The target is a cupin domain-containing protein from the Bacteroidota/Chlorobiota group.

Target sequence: MNTTISETKTPNLKVSKKGNTFKILEVTAETDALMPPHLSTNEAVVIVQEGDAVLEINGTTNHLTQNDVFVVPAATAHTLSIKSKFKAVVIMELDSQIEFVN

Starting binder sequence: MEEDLKLYEKLAELIKKGKYSKKEKFEIAKEAKELFKRNPKESEAFRYFMYEIVINLDVPFLFIKNGELVYEEDEIEELQ

A model of the two together, with the target as the first chain:
Amino acid sequence: MNTTISETKTPNLKVSKKGNTFKILEVTAETDALMPPHLSTNEAVVIVQEGDAVLEINGTTNHLTQNDVFVVPAATAHTLSIKSKFKAVVIMELDSQIEFVN
Amino acid sequence: MEEDLKLYEKLAELIKKGKYSKKEKFEIAKEAKELFKRNPKESEAFRYFMYEIVINLDVPFLFIKNGELVYEEDEIEELQ
């Protein structure tokens, strides 16, 4: 009964643009996609272009929908659960690194 | 499979450095594509490692689509 490793939906993701200070991630995802607990070493700005998602951080549930802007604090574990067909832009510093938390 | 475990460990170490020359970015991206091509849908750790590579390496020719690591040669010219 433990055959679900490949069944978890995860977002599509591309670093689409870079300037001298920031890199821009384009994120799209289907309903029920999940990013499990992860963090970035520097702050990240999430700008929702389409759909709904729930961002959980420090025991707080944040519902994000079209045109919402959310700032994820540096080095702070969070999850993202996709509630409807989703599109977002994530802005972070060029030297930002992402790590998944066990 | 032993060879792929060593490659995984090499890439994980390289990704931790956080700063890469242009040549290093190409080499890491190519090796990562081959690793994940040989090991599709391996484990959650492999799948999440793809995200770390894509975001930390930050090259436009390496991205994630439909749960897979994609390498598009046409985008490489933008690094020139």
């Amino acid at each position: 009964m433990n055959t679900t490793i490949s069944e978890t939906k995860t977002p599509n993701l591309k670093v689409s643009k870079k300037g001298n200070t920031f890199k821009i991630l384009e994120v799209t995802a289907e309903t029920d996609a999940l990013m499990p607990p992860h963090l970035s070493t520097n702050e990240a700005v999430v700008i929702v272009q389409e759909g709904d998602a729930v961002l959980e951080i420090n025991g707080t549930t944040n519902h994000l929908t079209q045109n919402d802007v959310f700032v994820v604090p540096a080095a702070t574990a969070h999850t993202l659960s996709i509630k409807s067909k989703f599109k977002a832009v994530v802005i972070m510093e060029l030297d930002s690194q992402i790590e998944f938390v066990n | 499979m032993e060879e792929d475990l060593k490659l995984y460990e090499k890439l994980a170490e390289l990704i931790k450095k956080g700063k890469y020359s242009k040549k290093e970015k190409f080499e890491i991206a190519k090796e990562a594509k081959e690793l994940f091509k040989r090991n599709p849908k391996e484990s959650e750790a492999f799948r999440y490692f793809m995200y770390e590579i894509v975001i930390n390496l930050d090259v436009p020719f390496l991205f994630i689509k439909n749960g897979e690591l994609v390498y598009e040669e046409d985008e490489i010219e933008e690094l020139q």

All structures here are computed rather than measured, as is every verdict on whether a mutation strengthens, weakens or maintains binding.

## Candidate 1: Y51F/V59I

Y51F/V59I is expected to hurt binding, so the starting design remains the reference. In the binder's third helix, Tyr51 lies against target Thr10, Leu13, Met35 and Phe100 and hydrogen-bonds to Thr10 and the Pro11 backbone. Phenylalanine preserves the packing but lacks the hydroxyl for those bonds, a plausible cause of the loss. The loop mutation may also contribute: Ile59 gives up a faint contact with target Val15, and neighbouring binder Asp58 loses its contact with Val15 and its backbone bond to target Lys18.

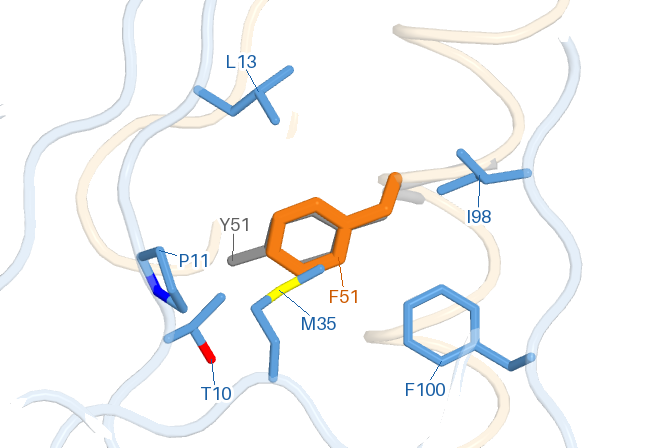
Y51F among target Thr10, Pro11, Leu13, Met35 and Phe100, with the old side chain gray, the new one orange and target residues blue. These views use one predicted model apiece and draw its polar contacts as dashes; the text counts only contacts that most of the models share.

## Candidate 2: I15L/E42W

I15L/E42W leaves predicted binding essentially unchanged, and the reference stands. Ile15, in the binder's first helix, donates or accepts a backbone hydrogen bond with target Gln97, whereas Leu15 only grazes that residue, suggesting that the bond is dispensable. Binder loop position 42 has no lasting contact with the target as either glutamate or tryptophan.

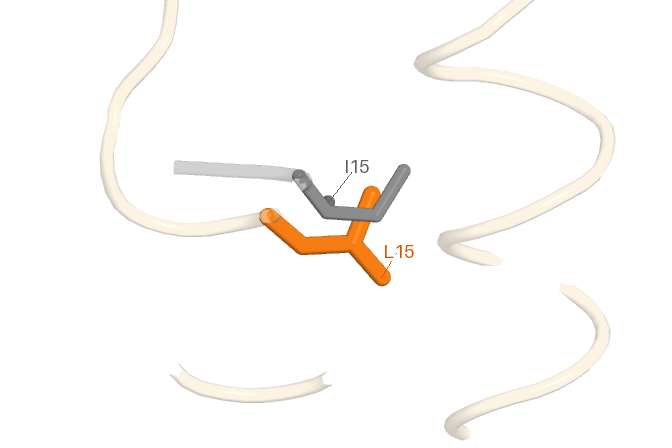
Close-up of I15L, with no target residue near enough to be drawn.

## Candidate 3: R47M/I55V

R47M/I55V brings a predicted gain and becomes the reference. Both mutations lie in the binder's third helix. Arg47 hydrogen-bonds to the backbone of target Thr8, while Met47 instead rests against target Thr10. Val55 retains isoleucine's hydrophobic contacts with target Leu13, Leu25 and Ile98 and its backbone bond to Lys23, and binder Val54 now reaches Leu13 too. The smaller side chain may let the helix settle more snugly, though the gain could equally come from methionine.

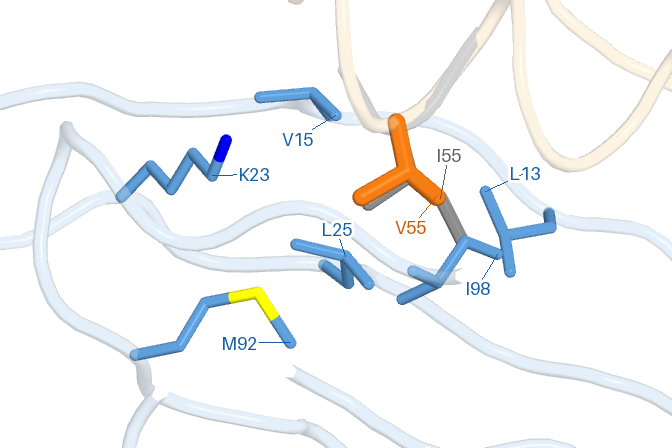
I55V beside target Leu13, Val15, Lys23, Leu25, Met92 and Ile98.

## Candidate 4: K17A/E52M

A predicted loss follows from K17A/E52M. Glu52, in the binder's third helix, lies along target Ile98, Glu99 and Phe100 and hydrogen-bonds to the Phe100 backbone. Methionine keeps only the packing with Phe100, and its thioether is a poor substitute for a carboxylate as an acceptor. This is the likelier explanation, since binder position 17, in the first helix, engages the target neither before nor after.

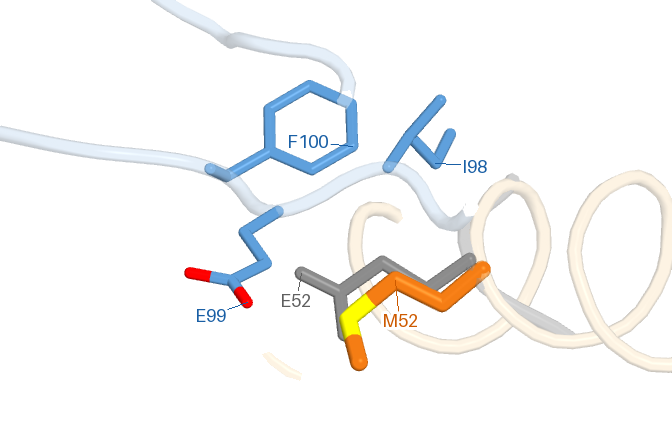
E52M alongside target Ile98, Glu99 and Phe100.

## Candidate 5: V55F/N66A

V55F/N66A is expected to hurt badly, and the candidate cannot be placed reliably on the target. In the reference, binder Val55 sits among target Leu13, Leu25 and Ile98, where an aromatic ring may be hard to accommodate. Binder loop residue Asn66 bonds to target Asn12 through its backbone, which alanine could in principle also do, although the loop's shape might change.

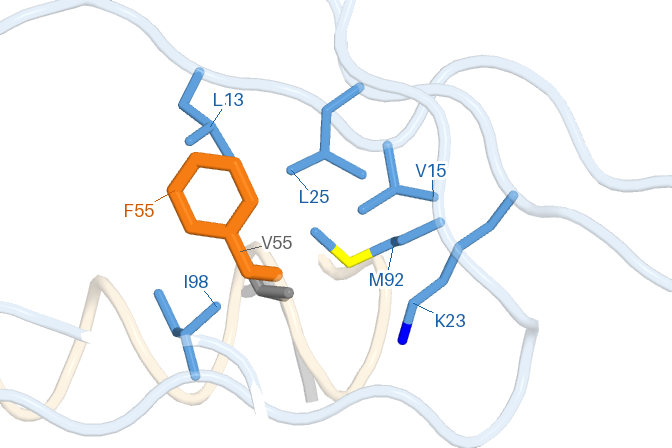
V55F overlaid on the reference pose, near target Leu13, Lys23, Leu25 and Ile98.

## Candidate 6: A45D/D58G

With A45D/D58G comes a predicted gain, and both mutations pass into the new reference. Binder Asp58, in the loop after the third helix, contacts target Val15 and forms salt bridges with Lys18 and Lys23. Glycine retains only the backbone bond to Lys18. Binder position 45, in the third helix, stays clear of the target, so the contacts do not explain the gain. Exposed salt bridges often contribute little, and glycine may ease the turn out of the helix.

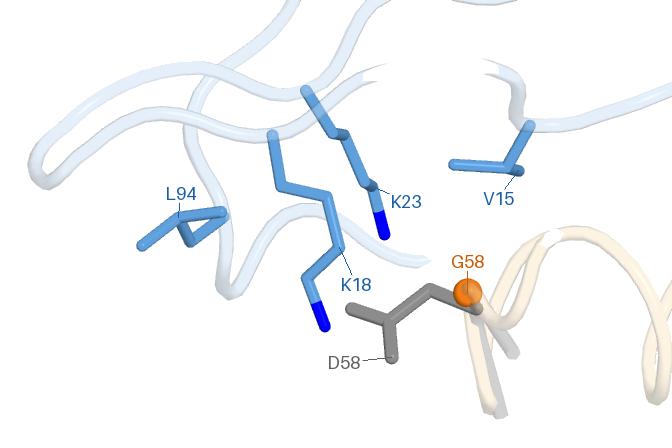
D58G near target Val15, Lys18, Lys23 and Leu94.

## Candidate 7: L57D/N66Y

The predicted loss from L57D/N66Y is large, and no dependable binding arrangement emerges. Binder Leu57, at the end of the third helix, only brushes target Lys18, so a charge there may disturb the binder's own packing more than any direct contact. Tyrosine also replaces binder Asn66, whose backbone bonds to target Asn12. Asparagine might favour the loop shape needed for that bond, but neither of its replacements is tested alone.

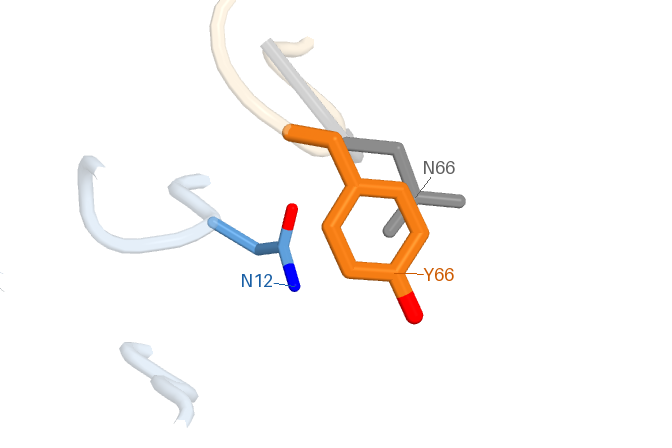
N66Y next to target Asn12.

## Candidate 8: F63L/I64T

F63L/I64T is expected to hurt severely, leaving the binder's position on the target uncertain. Both mutations fall in the binder's first strand, where Phe63 lies against target Lys14 and Ile64 pairs backbone to backbone with target Leu13. Leucine offers the lysine's aliphatic stem a smaller surface, and threonine is less hydrophobic than isoleucine. Together they may weaken the support for this strand pairing.

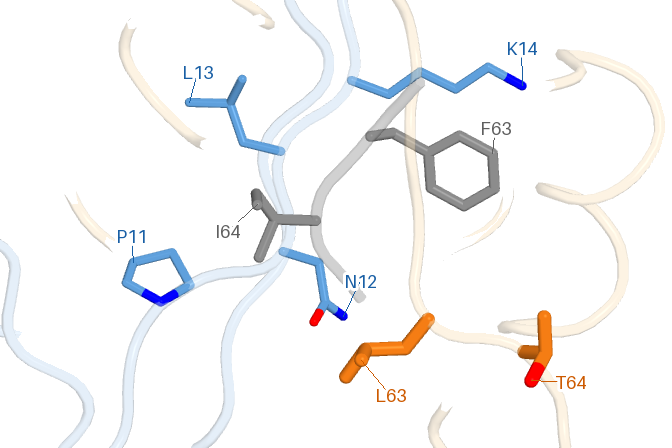
F63L/I64T superimposed on the reference pose, beside target Pro11, Asn12, Leu13 and Lys14.

## Candidate 9: N56Y/G58W

For N56Y/G58W the predicted loss is again large, with no trustworthy model of the complex. Asn56, in the binder's third helix, contacts target Gln97 and hydrogen-bonds to the Ile98 backbone, a geometry that tyrosine is unlikely to reproduce. Tryptophan meanwhile adds bulk where binder Gly58 bonds to target Lys18 through its backbone. Either ring could crowd this end of the helix.

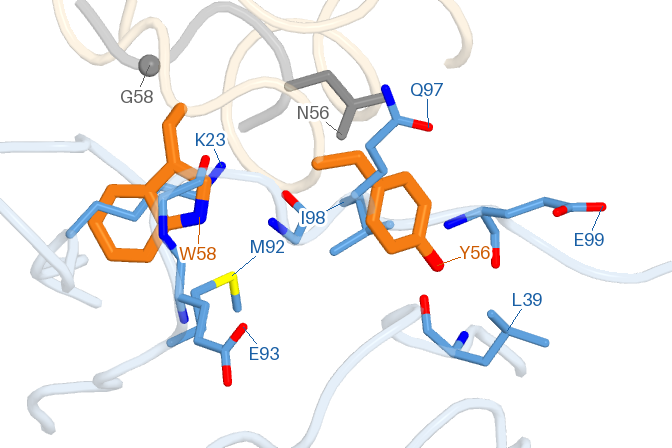
N56Y/G58W laid onto the reference pose, with target Lys23, Met92, Leu94, Gln97 and Ile98.

## Candidate 10: I15F/K25N

I15F/K25N produces a steep predicted loss, which the contacts do not account for. Binder Phe15 keeps the backbone bond to target Gln97, and replacing Lys25 in the binder's second helix removes a positive charge near target Lys18, which would ordinarily be favourable. The mutations may instead unsettle the binder's helices, as phenylalanine is bulky and asparagine is a poor helix former.

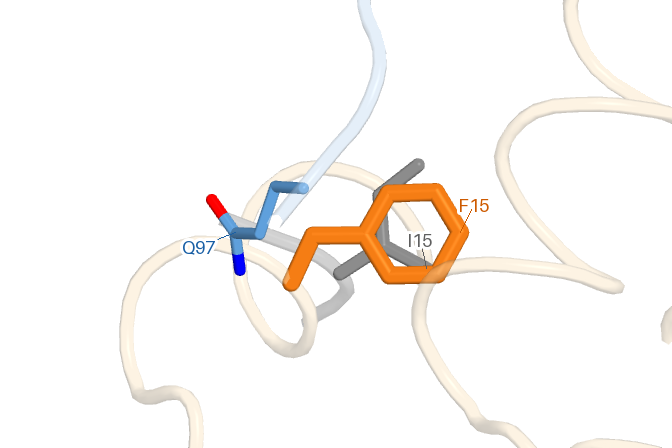
I15F next to target Gln97.

## Candidate 11: K17H/K19R

K17H/K19R is expected to hurt, though the interface offers no clear reason. Binder position 17, in the first helix, makes only glancing contact with target Gln97 as lysine or histidine. Binder position 19, in the following loop, has no persistent contact as lysine or arginine.

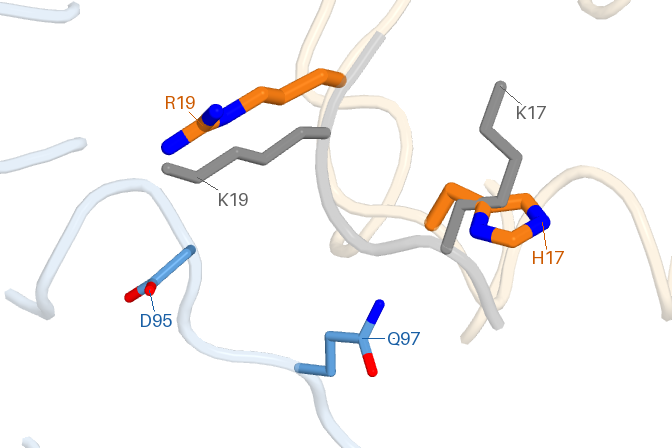
K17H/K19R near target Asp95 and Gln97.

## Candidate 12: V55L/F63E

A large predicted loss accompanies V55L/F63E. Binder Leu55 keeps valine's contacts with target Leu13, Leu25, Ile98 and Lys23, and binder Glu63 still lies against target Lys14. Elsewhere, however, binder Glu52 parts from target Glu99, and binder Glu75 loses its salt bridge to Lys14. The lysine may be better served by an aromatic surface than by another acid, and leucine's different branching may also fit less well.

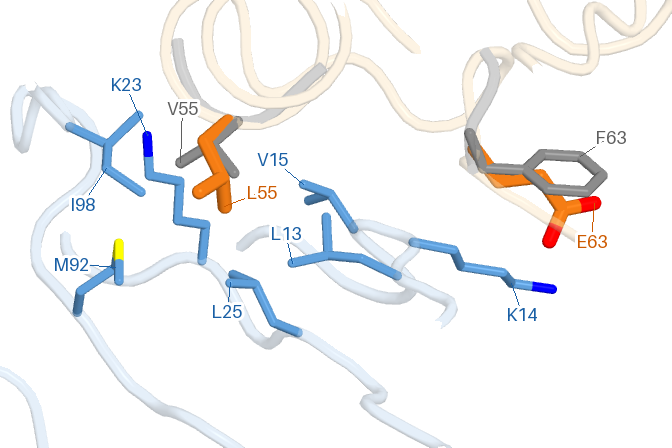
V55L/F63E among target Leu13, Lys14, Lys23, Leu25 and Ile98.

## Candidate 13: E52F/F63D

E52F/F63D is expected to hurt greatly and yields no reliable placement of the binder. Phenylalanine cannot make the side-chain bond from binder Glu52 to the backbone of target Phe100, and aspartate removes the binder ring that covers target Lys14. The helix and the strand probably both lose their hold, in unknown proportions.

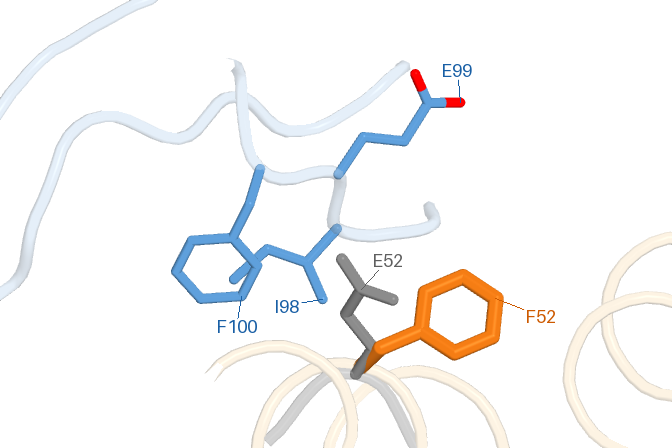
E52F beside target Ile98, Glu99 and Phe100.

## Candidate 14: Y48E/K65E

Y48E/K65E is expected to help and is carried forward as the reference. In the binder's third helix, Glu48 contacts target Pro36 and Phe100 just as tyrosine does, so a ring appears unnecessary here. In the binder's first strand, position 65 stays in light contact with target Asn12. No new contact explains the gain. Added negative charge may suit a target surface bearing Lys14, Lys18 and Lys23, although the losses with acids at binder positions 57 and 63 suggest that placement matters.

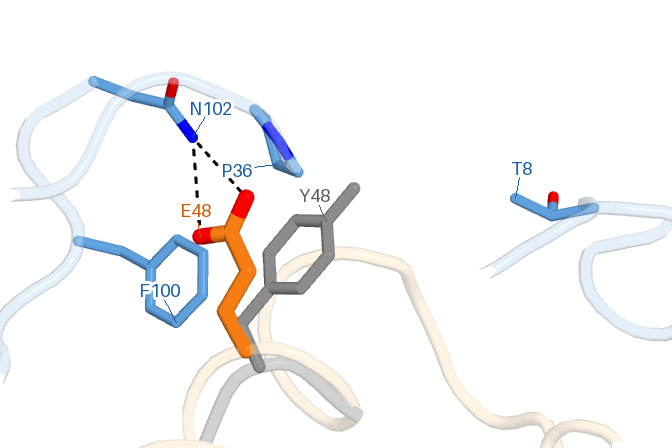
Y48E near target Thr8, Pro36, Phe100 and Asn102.

## Candidate 15: V55G/Q80I

V55G/Q80I registers a predicted loss. Binder Gly55 keeps the backbone bond to target Lys23 but has no side chain to meet Leu13, Leu25 and Ile98. Binder Tyr51, Val54 and Asn56 gain contacts with target Pro11, Leu13 and Gln97, respectively, while binder Ile15, Glu48 and Glu52 lose theirs with Gln97, Pro36 and Ile98. The binder's terminal residue 80 remains away from the target, so the unfilled hydrophobic patch is the probable cause.

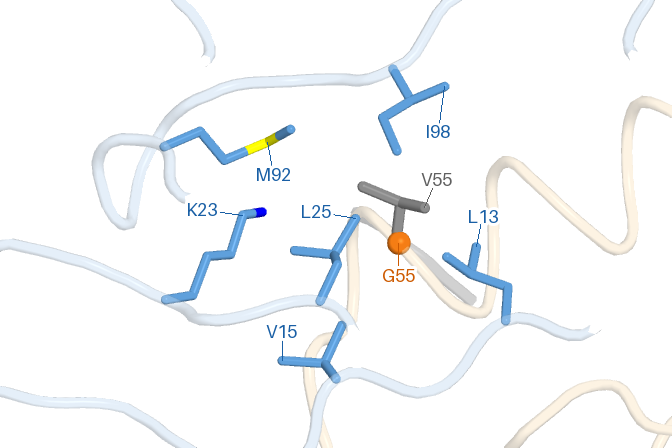
V55G facing target Leu13, Lys23, Leu25 and Ile98.

## Candidate 16: E52D/N56A

E52D/N56A shifts the binder on the target, with a large predicted loss. Neither new residue maintains a contact, so the bonds to the backbones of target Phe100 and Ile98 disappear together. Binder Ile15, Glu48 and Val55 also separate from target Gln97, Pro36 and Leu13, respectively. Aspartate is probably too short and alanine has no polar side chain, suggesting that the original pair holds the helix in register.

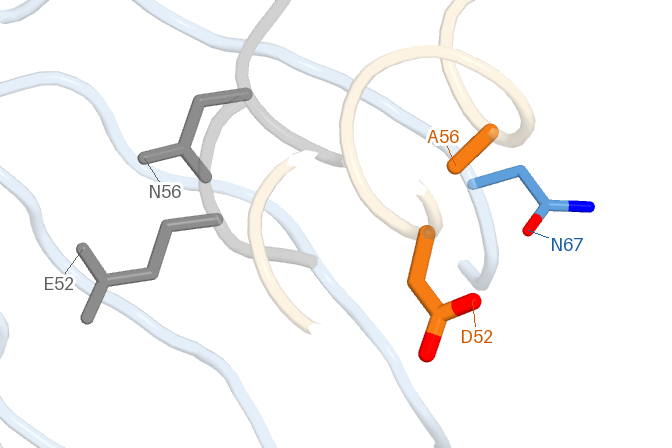
E52D/N56A with the reference binder laid onto the candidate's pose, near target Asn67.

## Candidate 17: E52D/V55F

E52D/V55F is expected to hurt substantially. Binder Asp52 only skims target Ile98 and Phe100, without glutamate's hydrogen bond. Binder Phe55 keeps valine's contacts and extends to target Met92, Ser96 and Gln97, while binder Val54 gains target Leu13 and binder Glu48 loses target Pro36. The broader hydrophobic contact appears unable to offset the missing bond, and the ring may itself strain the fit.

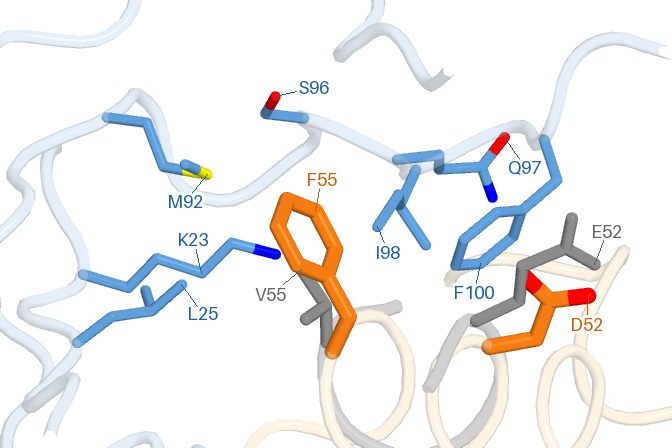
E52D/V55F among target Leu25, Met92, Ser96, Gln97, Ile98 and Phe100.

## What the predictions favour

The best design is candidate 14, which carries A45D/R47M/Y48E/I55V/D58G/K65E and shows a large predicted gain over the start, with a confidently modelled interface.

Final binder sequence: MEEDLKLYEKLAELIKKGKYSKKEKFEIAKEAKELFKRNPKESEDFMEFMYEIVVNLGVPFLFIENGELVYEEDEIEELQ

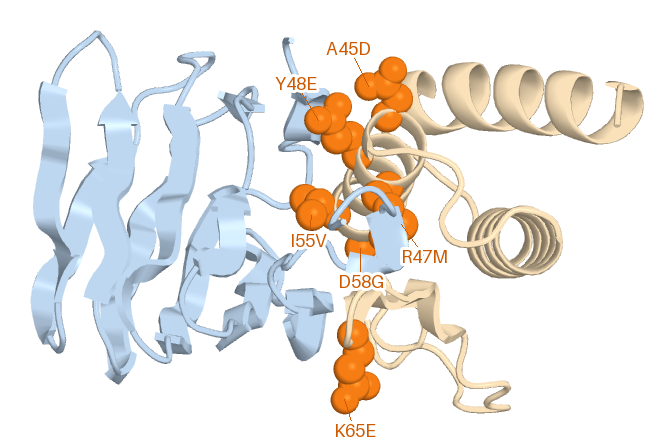
The final complex, with the target pale blue, the binder pale orange and side chains that differ from the start as orange spheres.

Because the mutations come in pairs, each positional preference is an inference. The predictions favour a binder helix that combines compact hydrophobic packing with hydrogen bonds to the target's backbone. Binder position 51 suits tyrosine, whose ring meets target Leu13, Met35 and Phe100 while its hydroxyl reaches Thr10 and Pro11. Binder Glu52 and Asn56 supply the length and polarity to bond to the backbones of target Phe100 and Ile98. Between them, position 55 suits a small, branched hydrophobic residue such as valine against target Leu13, Leu25 and Ile98.

The binder's first strand provides a second anchor, with aromatic Phe63 against target Lys14 and Ile64 paired with target Leu13, followed by the backbone bond from Asn66 to target Asn12. The periphery is more permissive, accepting methionine at binder position 47, acids at 45, 48 and 65, and glycine at 58 in place of salt bridges.

The predictions argue against removing or shortening the binder's polar side chains at 51, 52 and 56, placing glycine, leucine or phenylalanine at 55, adding large rings at 56 and 58, and replacing Phe63 or Asn66.